# Tuning a nanobody against a DUF4248 protein from Spirosoma arboris

The target is a DUF4248 domain-containing protein from Spirosoma arboris, and the sequence used here may be just one domain of it. The binding site spans short helices and their adjoining loops. The binder is a nanobody with three variable loops, CDR1 to CDR3.

Target sequence: MALYKYRACFMTDIAKRAGYNDVTLFQCCLTPDDWIEMIKLGWVPYRKKMNPPVVQYLMDKFVPGYDH

Starting nanobody: QVQLVESGGGSVQAGGSLRLSCAASGSTDNLVLRGWFRQAPGKEREGVAALITGGDPTYYANSVKGRFTVSLDNAKNTVYLQMNSLKPEDTALYYCAAVEILEEGEYYTTATLYWGQGTQVTVSA

Here is the predicted structure of the unmutated complex.
């Protein structure tokens, strides 16, 4: 079983942790290479609550040092 | 399988316009990303513009915002890149890319990345 640091959450949760009040502004920081990696980790367009591997990718890249 | 074929590249003077096309064929119902990358000699490949799902969201590189528009024609299964106000810095090999997903159960997806052959854009001063 893979251990992930973060539970499933919404894109808005990650945006808030990264210091954005508007999730759209956060999404402008996601390059096509970011989206490709998220999709490989299990992101799908019809599931708003992102799985732990996708959340860990985004948290590691955009919220380094988050400890709670 | 998905095949991507680019067209519309060429040479143009600065300030000009070009429209790139990327026709997709094969089993295209599960494409969740369609977009454009470019690579200039001696530089790393960069994402230029992309439609996630069907354009929600849509990505543009900062260097092309306001000048380039990516769009999808579902009936033709073709993604376009309208490039206006071209600069010499836009000179590069432009690649179409797409990502397909297949669900293999409730929590498993397989992602496959497809690339076109590339089409050259050359912008002279």
């Amino acid at each position: 079983m893979a251990l992930y640091k973060y539970r499933a959450c919404f894109m808005t949760d990650i945006a808030k942790r990264a210091g954005y009040n508007d999730v759209t502004l956060f999404q402008c920081c996601l390059t096509p290479d970011d989206w490709i990696e998220m999709i490989k980790l299990g992101w799908v367009p019809y599931r708003k609550k992102m799985n732990p591997p996708v959340v860990q990718y985004l948290m590691d890249k955009f919220v380094p040092g988050y400890d709670h | 399988q998905v095949q991507l074929v680019e067209s519309g590249g060429g040479s143009v003077q600065a300030g000009g316009s070009l429209r790139l096309s990327c026709a997709a064929s094969g089993s295209t119902d599960n494409l969740v990303l369609r977009g454009w990358f470019r690579q200039a000699p001696g530089k790393e490949r960069e994402g230029v513009a992309a439609l996630i799902t069907g354009g929600d969201p849509t990505y543009y590189a900062n260097s092309v915002k306001g000048r380039f528009t990516v769009s999808l024609d579902n009936a033709k299964n073709t993604v376009y890149l309208q490039m206006n106000s071209l600069k010499p810095e836009d000179t590069a090999l432009y690649y179409c890319a797409a990502v397909e997903i297949l669900e293999e159960g409730e929590y498993y997806t397989t992602a496959t990345l497809y690339w076109g052959q590339g089409t050259q854009v050359t912008v002279s001063a």

Residues are numbered sequentially along each chain, without an antibody numbering scheme. All structures and effects described here come from computation, not from experiment.

At the start, the nanobody's Val32 and Leu33 in CDR1 meet the target's Ile39, while Ile52 in CDR2 rests on the target's Trp35 and Trp43. Every mutation is in the nanobody, and each mutant is built on the running best and compared with it.

## Ile101Met and Leu113Lys

This pair of CDR3 mutations ranks far worse than the starting design. Ile101 packs against the target's Val44, and Leu113 grazes its Ile36. With a flexible methionine and a charged lysine beside these nonpolar residues, no reliable binding pose emerges, and either could be responsible.

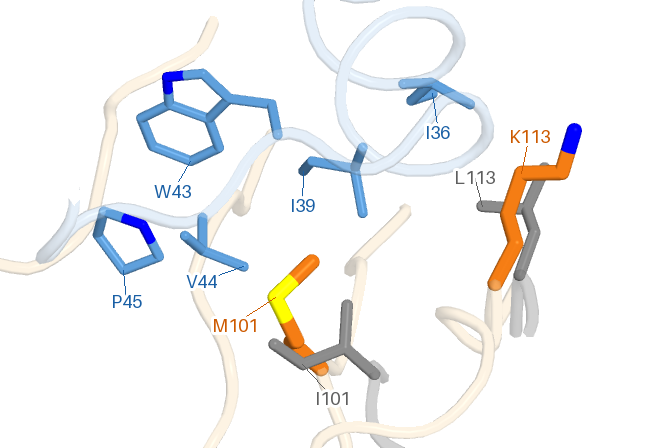
Ile101Met and Leu113Lys near the target's Ile36, Ile39 and Val44, with old side chains gray, new ones orange and target residues blue. The close-ups each come from a single predicted structure, whose polar contacts are dashed; only those that persist from model to model count as bonds in the text.

## Thr58Arg

Thr58Arg ranks better and becomes the running best. Neither threonine nor arginine at this CDR2 position touches the target consistently, so the contacts do not explain the gain.

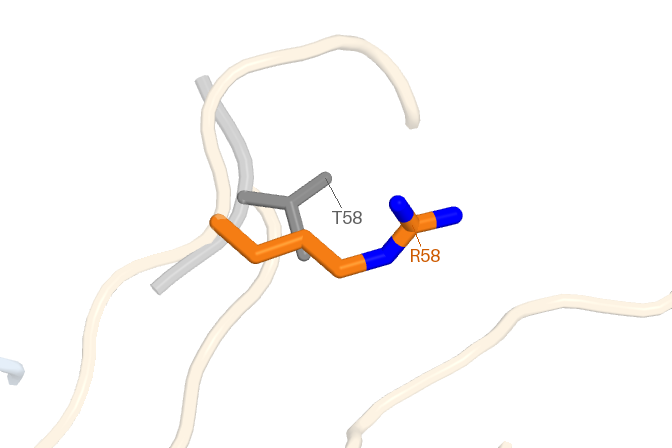
Thr58Arg, with no target residue near enough to be drawn.

## Leu33Ile and Thr109Arg

Together, Leu33Ile and Thr109Arg are predicted to destabilize the complex greatly. Leu33 lies against the target's Ile36 and Ile39, and Thr109 in CDR3 against its Val44. The mutant cannot be placed with confidence. Isoleucine branches closer to the backbone and arginine is long and charged, so either might fit poorly.

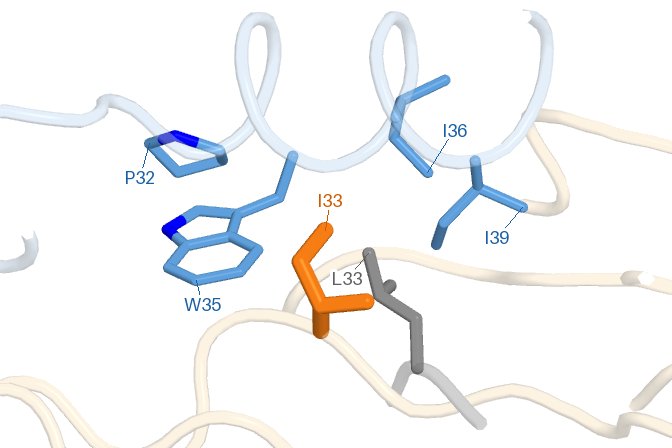
Leu33Ile beside the target's Pro32, Trp35, Ile36 and Ile39.

## Leu33Thr, Ile52Val and Glu106Pro

This triple mutant ranks much worse, with no dependable pose. Threonine and valine shorten two side chains that cover hydrophobic target residues: Ile36 and Ile39 for Leu33, Trp35 and Trp43 for Ile52. Proline constrains CDR3 where Glu106 only brushes the target's Arg47. Lost packing is a plausible but unisolated cause.

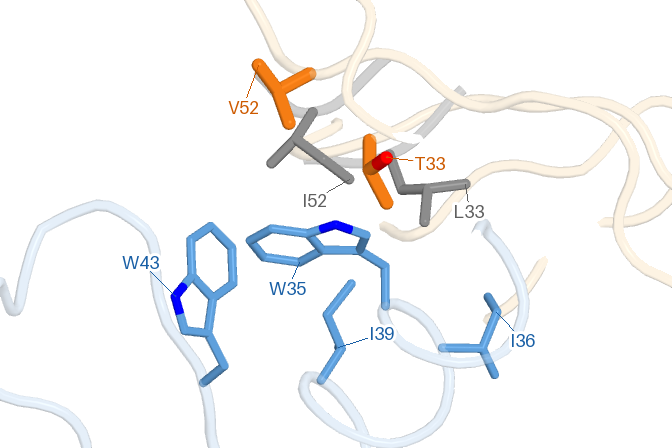
Leu33Thr and Ile52Val, laid onto the earlier design's pose, with the target's Trp35, Ile36, Ile39 and Trp43.

## Thr53Asp and Pro57Trp

A large predicted destabilization follows these two CDR2 mutations. Thr53 and Pro57 make only glancing contact with the target's Pro45 and Gln27, respectively, yet the mutant's pose is uncertain. The added charge, or a bulky ring replacing a loop-stiffening proline, may be to blame.

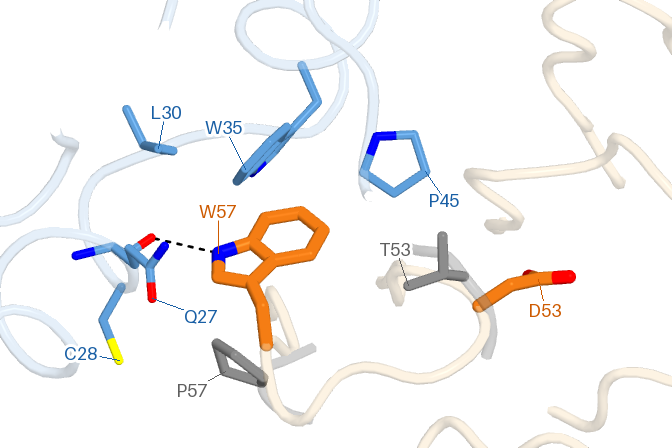
Thr53Asp and Pro57Trp with the target's Gln27, Cys28, Leu30, Trp35 and Pro45.

## Thr109Phe

On its own, Thr109Phe ranks far worse. Threonine packs against the target's Val44, whereas phenylalanine finds no lasting partner. The nanobody's Leu33 also loses the target's Ile36, suggesting that the large ring disturbs how the whole binder sits.

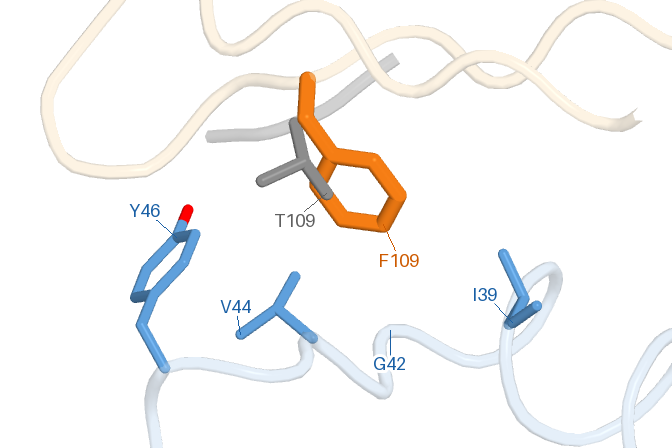
Thr109Phe near the target's Ile39, Gly42, Val44 and Tyr46.

## Thr109Asn and Ala111Val

Thr109Asn with Ala111Val is predicted to stabilize the complex, and both join Arg58 in the running best. Asn109 exchanges packing on the target's Val44 for a hydrogen bond to its Tyr46. Val111 rests against the target's Ile39, which alanine scarcely reaches. A compact polar group and extra hydrophobic bulk could each help, but their contributions cannot be separated.

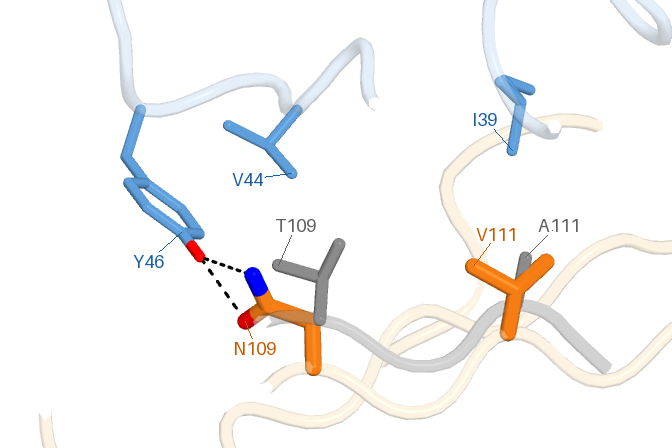
Thr109Asn and Ala111Val with the target's Ile39, Val44 and Tyr46.

## Leu33Trp

With Leu33Trp, the design ranks much worse. Tryptophan keeps leucine's contacts with the target's Ile36 and Ile39 and adds its Pro32, so lost contacts are not the explanation. The double ring may simply be too large to sit comfortably.

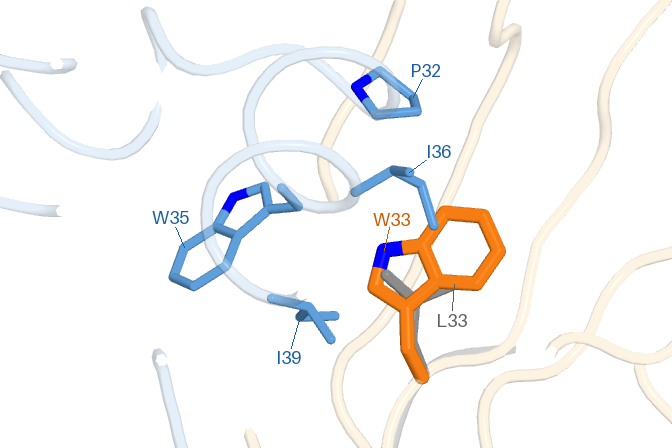
Leu33Trp against the target's Pro32, Trp35, Ile36 and Ile39.

## Thr53Ile

Thr53Ile leaves the ranking essentially unchanged and is not kept. Thr53 has no persistent contact in the running best, and isoleucine only skims the target's Trp43 and Pro45, probably burying too little surface to matter.

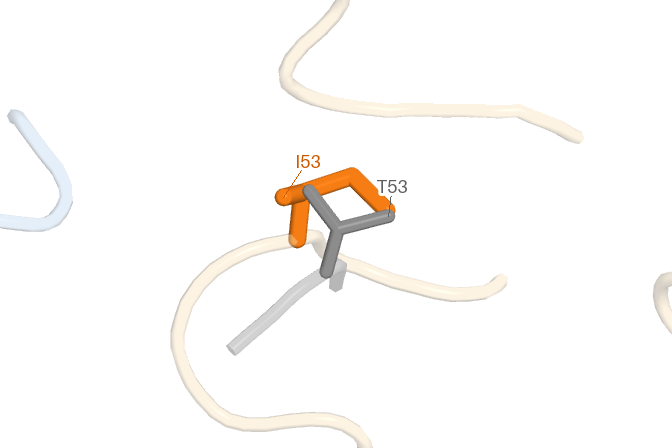
Thr53Ile, with no target residue close enough to be shown.

## Leu33Asp

Leu33Asp is predicted to destabilize the complex severely, and no credible pose remains. Leucine covers the target's Ile36 and Ile39. Aspartate would likely have to shed water there without gaining a partner for its charge, which argues that this position needs a hydrophobic side chain.

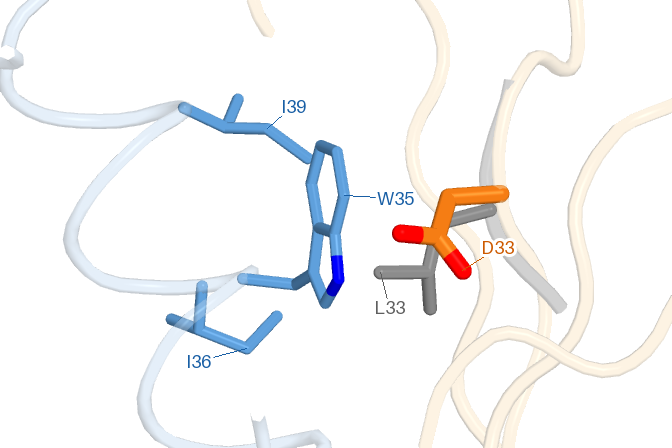
Leu33Asp, laid onto the earlier design's pose, beside the target's Trp35, Ile36 and Ile39.

## Tyr59Arg and Ile101Phe

This double mutant ranks far below the running best. Tyr59 in CDR2 lies across the target's Gln27, Leu30 and Trp35, while Ile101 touches its Ile39 and Val44. The mutant has no trustworthy pose. Arginine may replace the flat ring poorly, or phenylalanine may crowd CDR3.

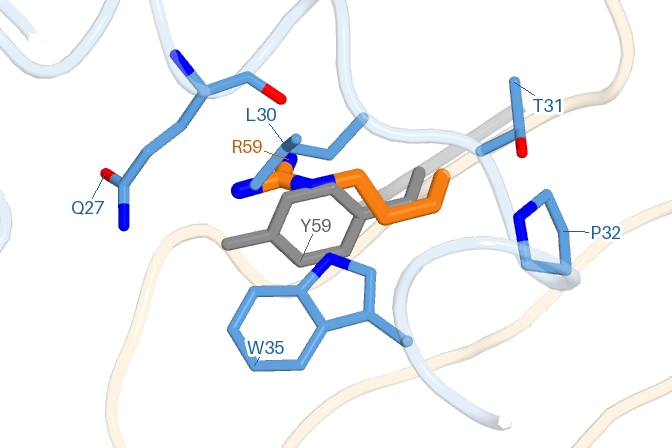
Tyr59Arg with the target's Gln27, Leu30, Thr31, Pro32 and Trp35.

## Leu33Phe, Gly55Thr and Glu103Pro

These three mutations rank better together, and all enter the running best. Phe33 retains the target's Ile36 and Ile39 and also reaches its Pro32 and Trp35. In CDR2, Thr55 packs against the target's Trp35 and Trp43, where glycine makes no stable contact. Neither Glu103 nor Pro103 in CDR3 engages the target steadily.

Phenylalanine may cover more of the hydrophobic patch than leucine while avoiding tryptophan's bulk. Thr55, or a stiffer CDR3, could equally account for the gain.

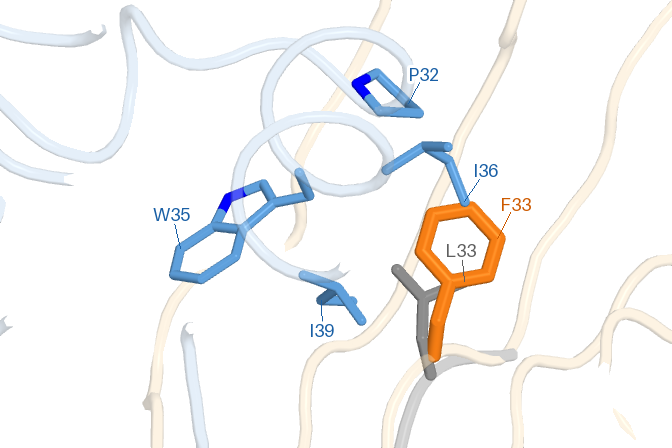
Leu33Phe against the target's Pro32, Trp35, Ile36 and Ile39.

## Val32Leu, Phe33Ile and Tyr107Leu

The ranking is far worse for this combination, which yields no convincing pose. Leucine enlarges Val32, which sits against the target's Ile39 and Pro45, and isoleucine removes Phe33's broad ring. Tyr107 in CDR3 has no regular target contact. Altered CDR1 packing is a reasonable suspect, though nothing isolates it.

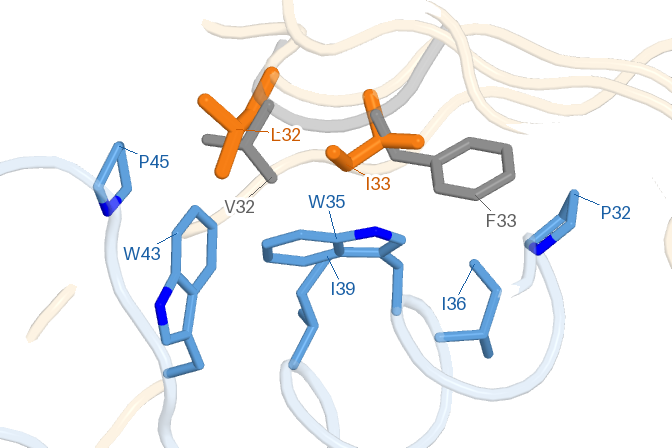
Val32Leu and Phe33Ile with the target's Trp35, Ile36, Ile39 and Pro45.

## Ile52Tyr

Ile52Tyr alone brings a large predicted destabilization. Isoleucine nestles against the target's Trp35 and Trp43, but with tyrosine the nanobody cannot be positioned reliably. The space beside these tryptophans probably cannot take a long, rigid ring with a polar tip.

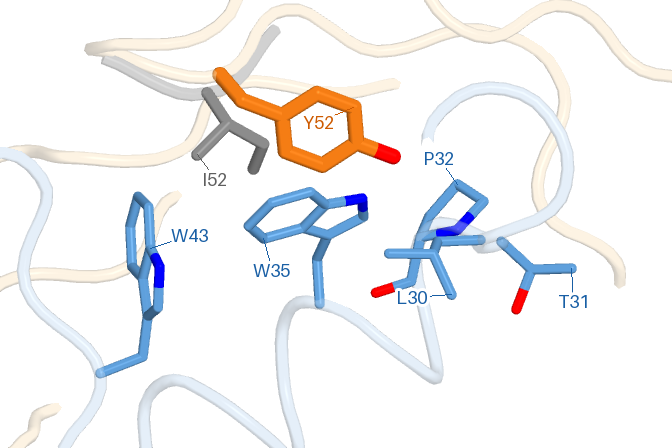
Ile52Tyr near the target's Leu30, Trp35 and Trp43.

## Gly54Met, Tyr59Phe and Ile101Phe

This mutant ranks much worse. Gly54 in CDR2 grazes the target's Pro45, while methionine finds no steady contact. Phe59 keeps tyrosine's partners, and Phe101 adds the target's Trp43 and Pro45 to Ile39 and Val44. The nanobody's Val99 and Pro103 also gain contacts.

However, Phe33 loses the target's Pro32, and Thr55 loses its Trp35. New packing around CDR3 may come at the expense of a better fit elsewhere.

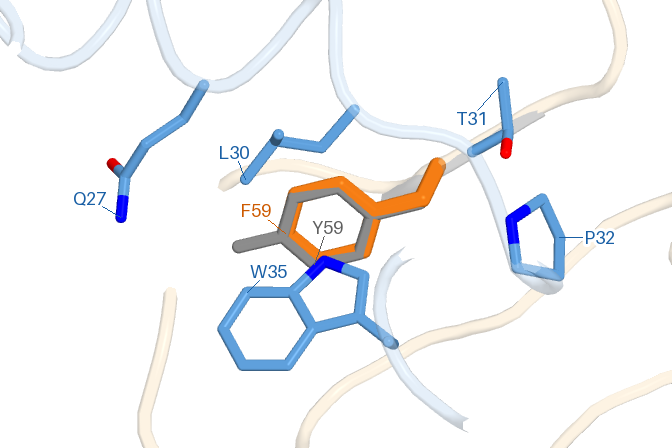
Tyr59Phe with the target's Gln27, Leu30, Thr31, Pro32 and Trp35.

## Val32Ala and Tyr59Trp

Val32Ala with Tyr59Trp is predicted to destabilize the complex substantially. Ala32 keeps the target's Pro45 but loses its Ile39. Trp59 leaves the target's Gln27, Leu30 and Trp35 for its Thr31 and Pro32. Phe33 comes off the target's Ile36 and Ile39, and framework Phe37 also loses Ile36. Although contacts form elsewhere, the nanobody appears to have slid off the hydrophobic helix face.

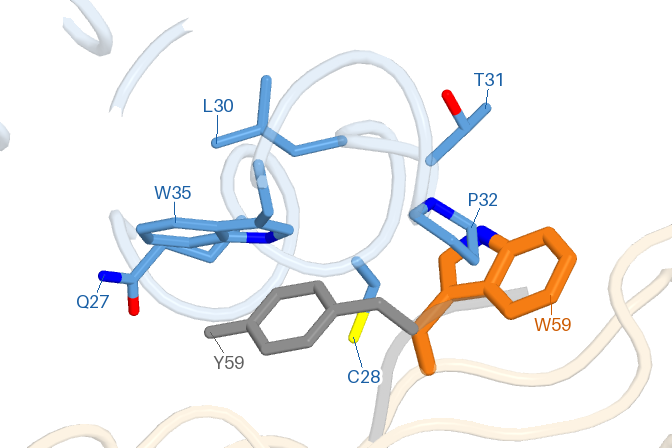
Val32Ala's companion mutation, Tyr59Trp, beside the target's Gln27, Leu30, Thr31, Pro32 and Trp35.

## Phe33Ile, Pro57Asn and Ile101Tyr

These mutations rank far worse and leave the pose unresolved. They replace Phe33 on the hydrophobic patch, Pro57 against the target's Gln27, and Ile101 against its Ile39 and Val44. Every mutant with isoleucine at nanobody position 33, or an aromatic ring at 101, fares badly, but neither change is tested alone.

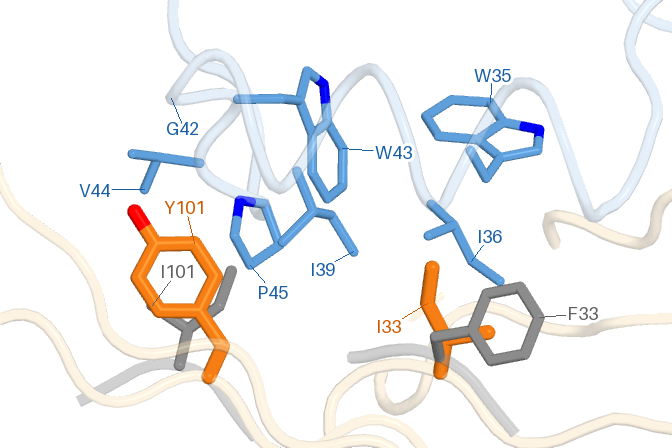
Phe33Ile and Ile101Tyr with the target's Trp35, Ile36, Ile39 and Val44.

## The overall best design

The best design carries Leu33Phe, Gly55Thr, Thr58Arg, Glu103Pro, Thr109Asn and Ala111Val. It ranks far better than the start, and its interface is predicted with confidence.

Final nanobody: QVQLVESGGGSVQAGGSLRLSCAASGSTDNLVFRGWFRQAPGKEREGVAALITGTDPRYYANSVKGRFTVSLDNAKNTVYLQMNSLKPEDTALYYCAAVEILPEGEYYNTVTLYWGQGTQVTVSA

In this model, Asn109 hydrogen-bonds to the backbone of the target's Ile39 and Trp43 rather than to Tyr46, and Val111 is no longer a clear contact. The framework adds hydrogen bonds from Gly47's backbone to the target's Asp33 and from Lys65 to the backbone of the target's Cys28.

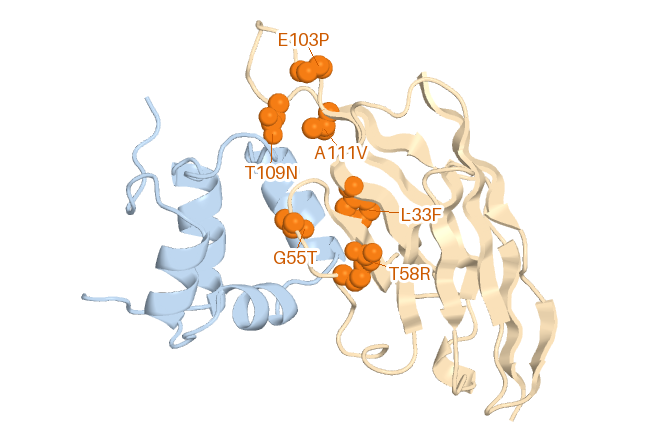
The whole final complex, with the target pale blue, the nanobody pale orange and side chains that differ from the start as orange spheres.

## What this target wants from a binder

The predictions favor well-sized hydrophobic side chains over the target's Pro32, Trp35, Ile36, Ile39 and Trp43. On the nanobody, that means phenylalanine or leucine at 33 and isoleucine at 52. They also support keeping Val32 against the target's Ile39 and Pro45, Ile101 against its Ile39 and Val44, and Tyr59 across its Gln27, Leu30 and Trp35, although these are only ever mutated in combination.

Around that core, the favored design uses compact residues: Thr55 against the target's two tryptophans and Asn109 bonding to its backbone. Arg58 helps without an evident contact.

The clearest things to avoid in the nanobody are aspartate or tryptophan at 33, tyrosine at 52 and phenylalanine at 109. In these predictions, extra contacts are no guarantee of improvement, and preserving the fit on the hydrophobic patch appears to matter more.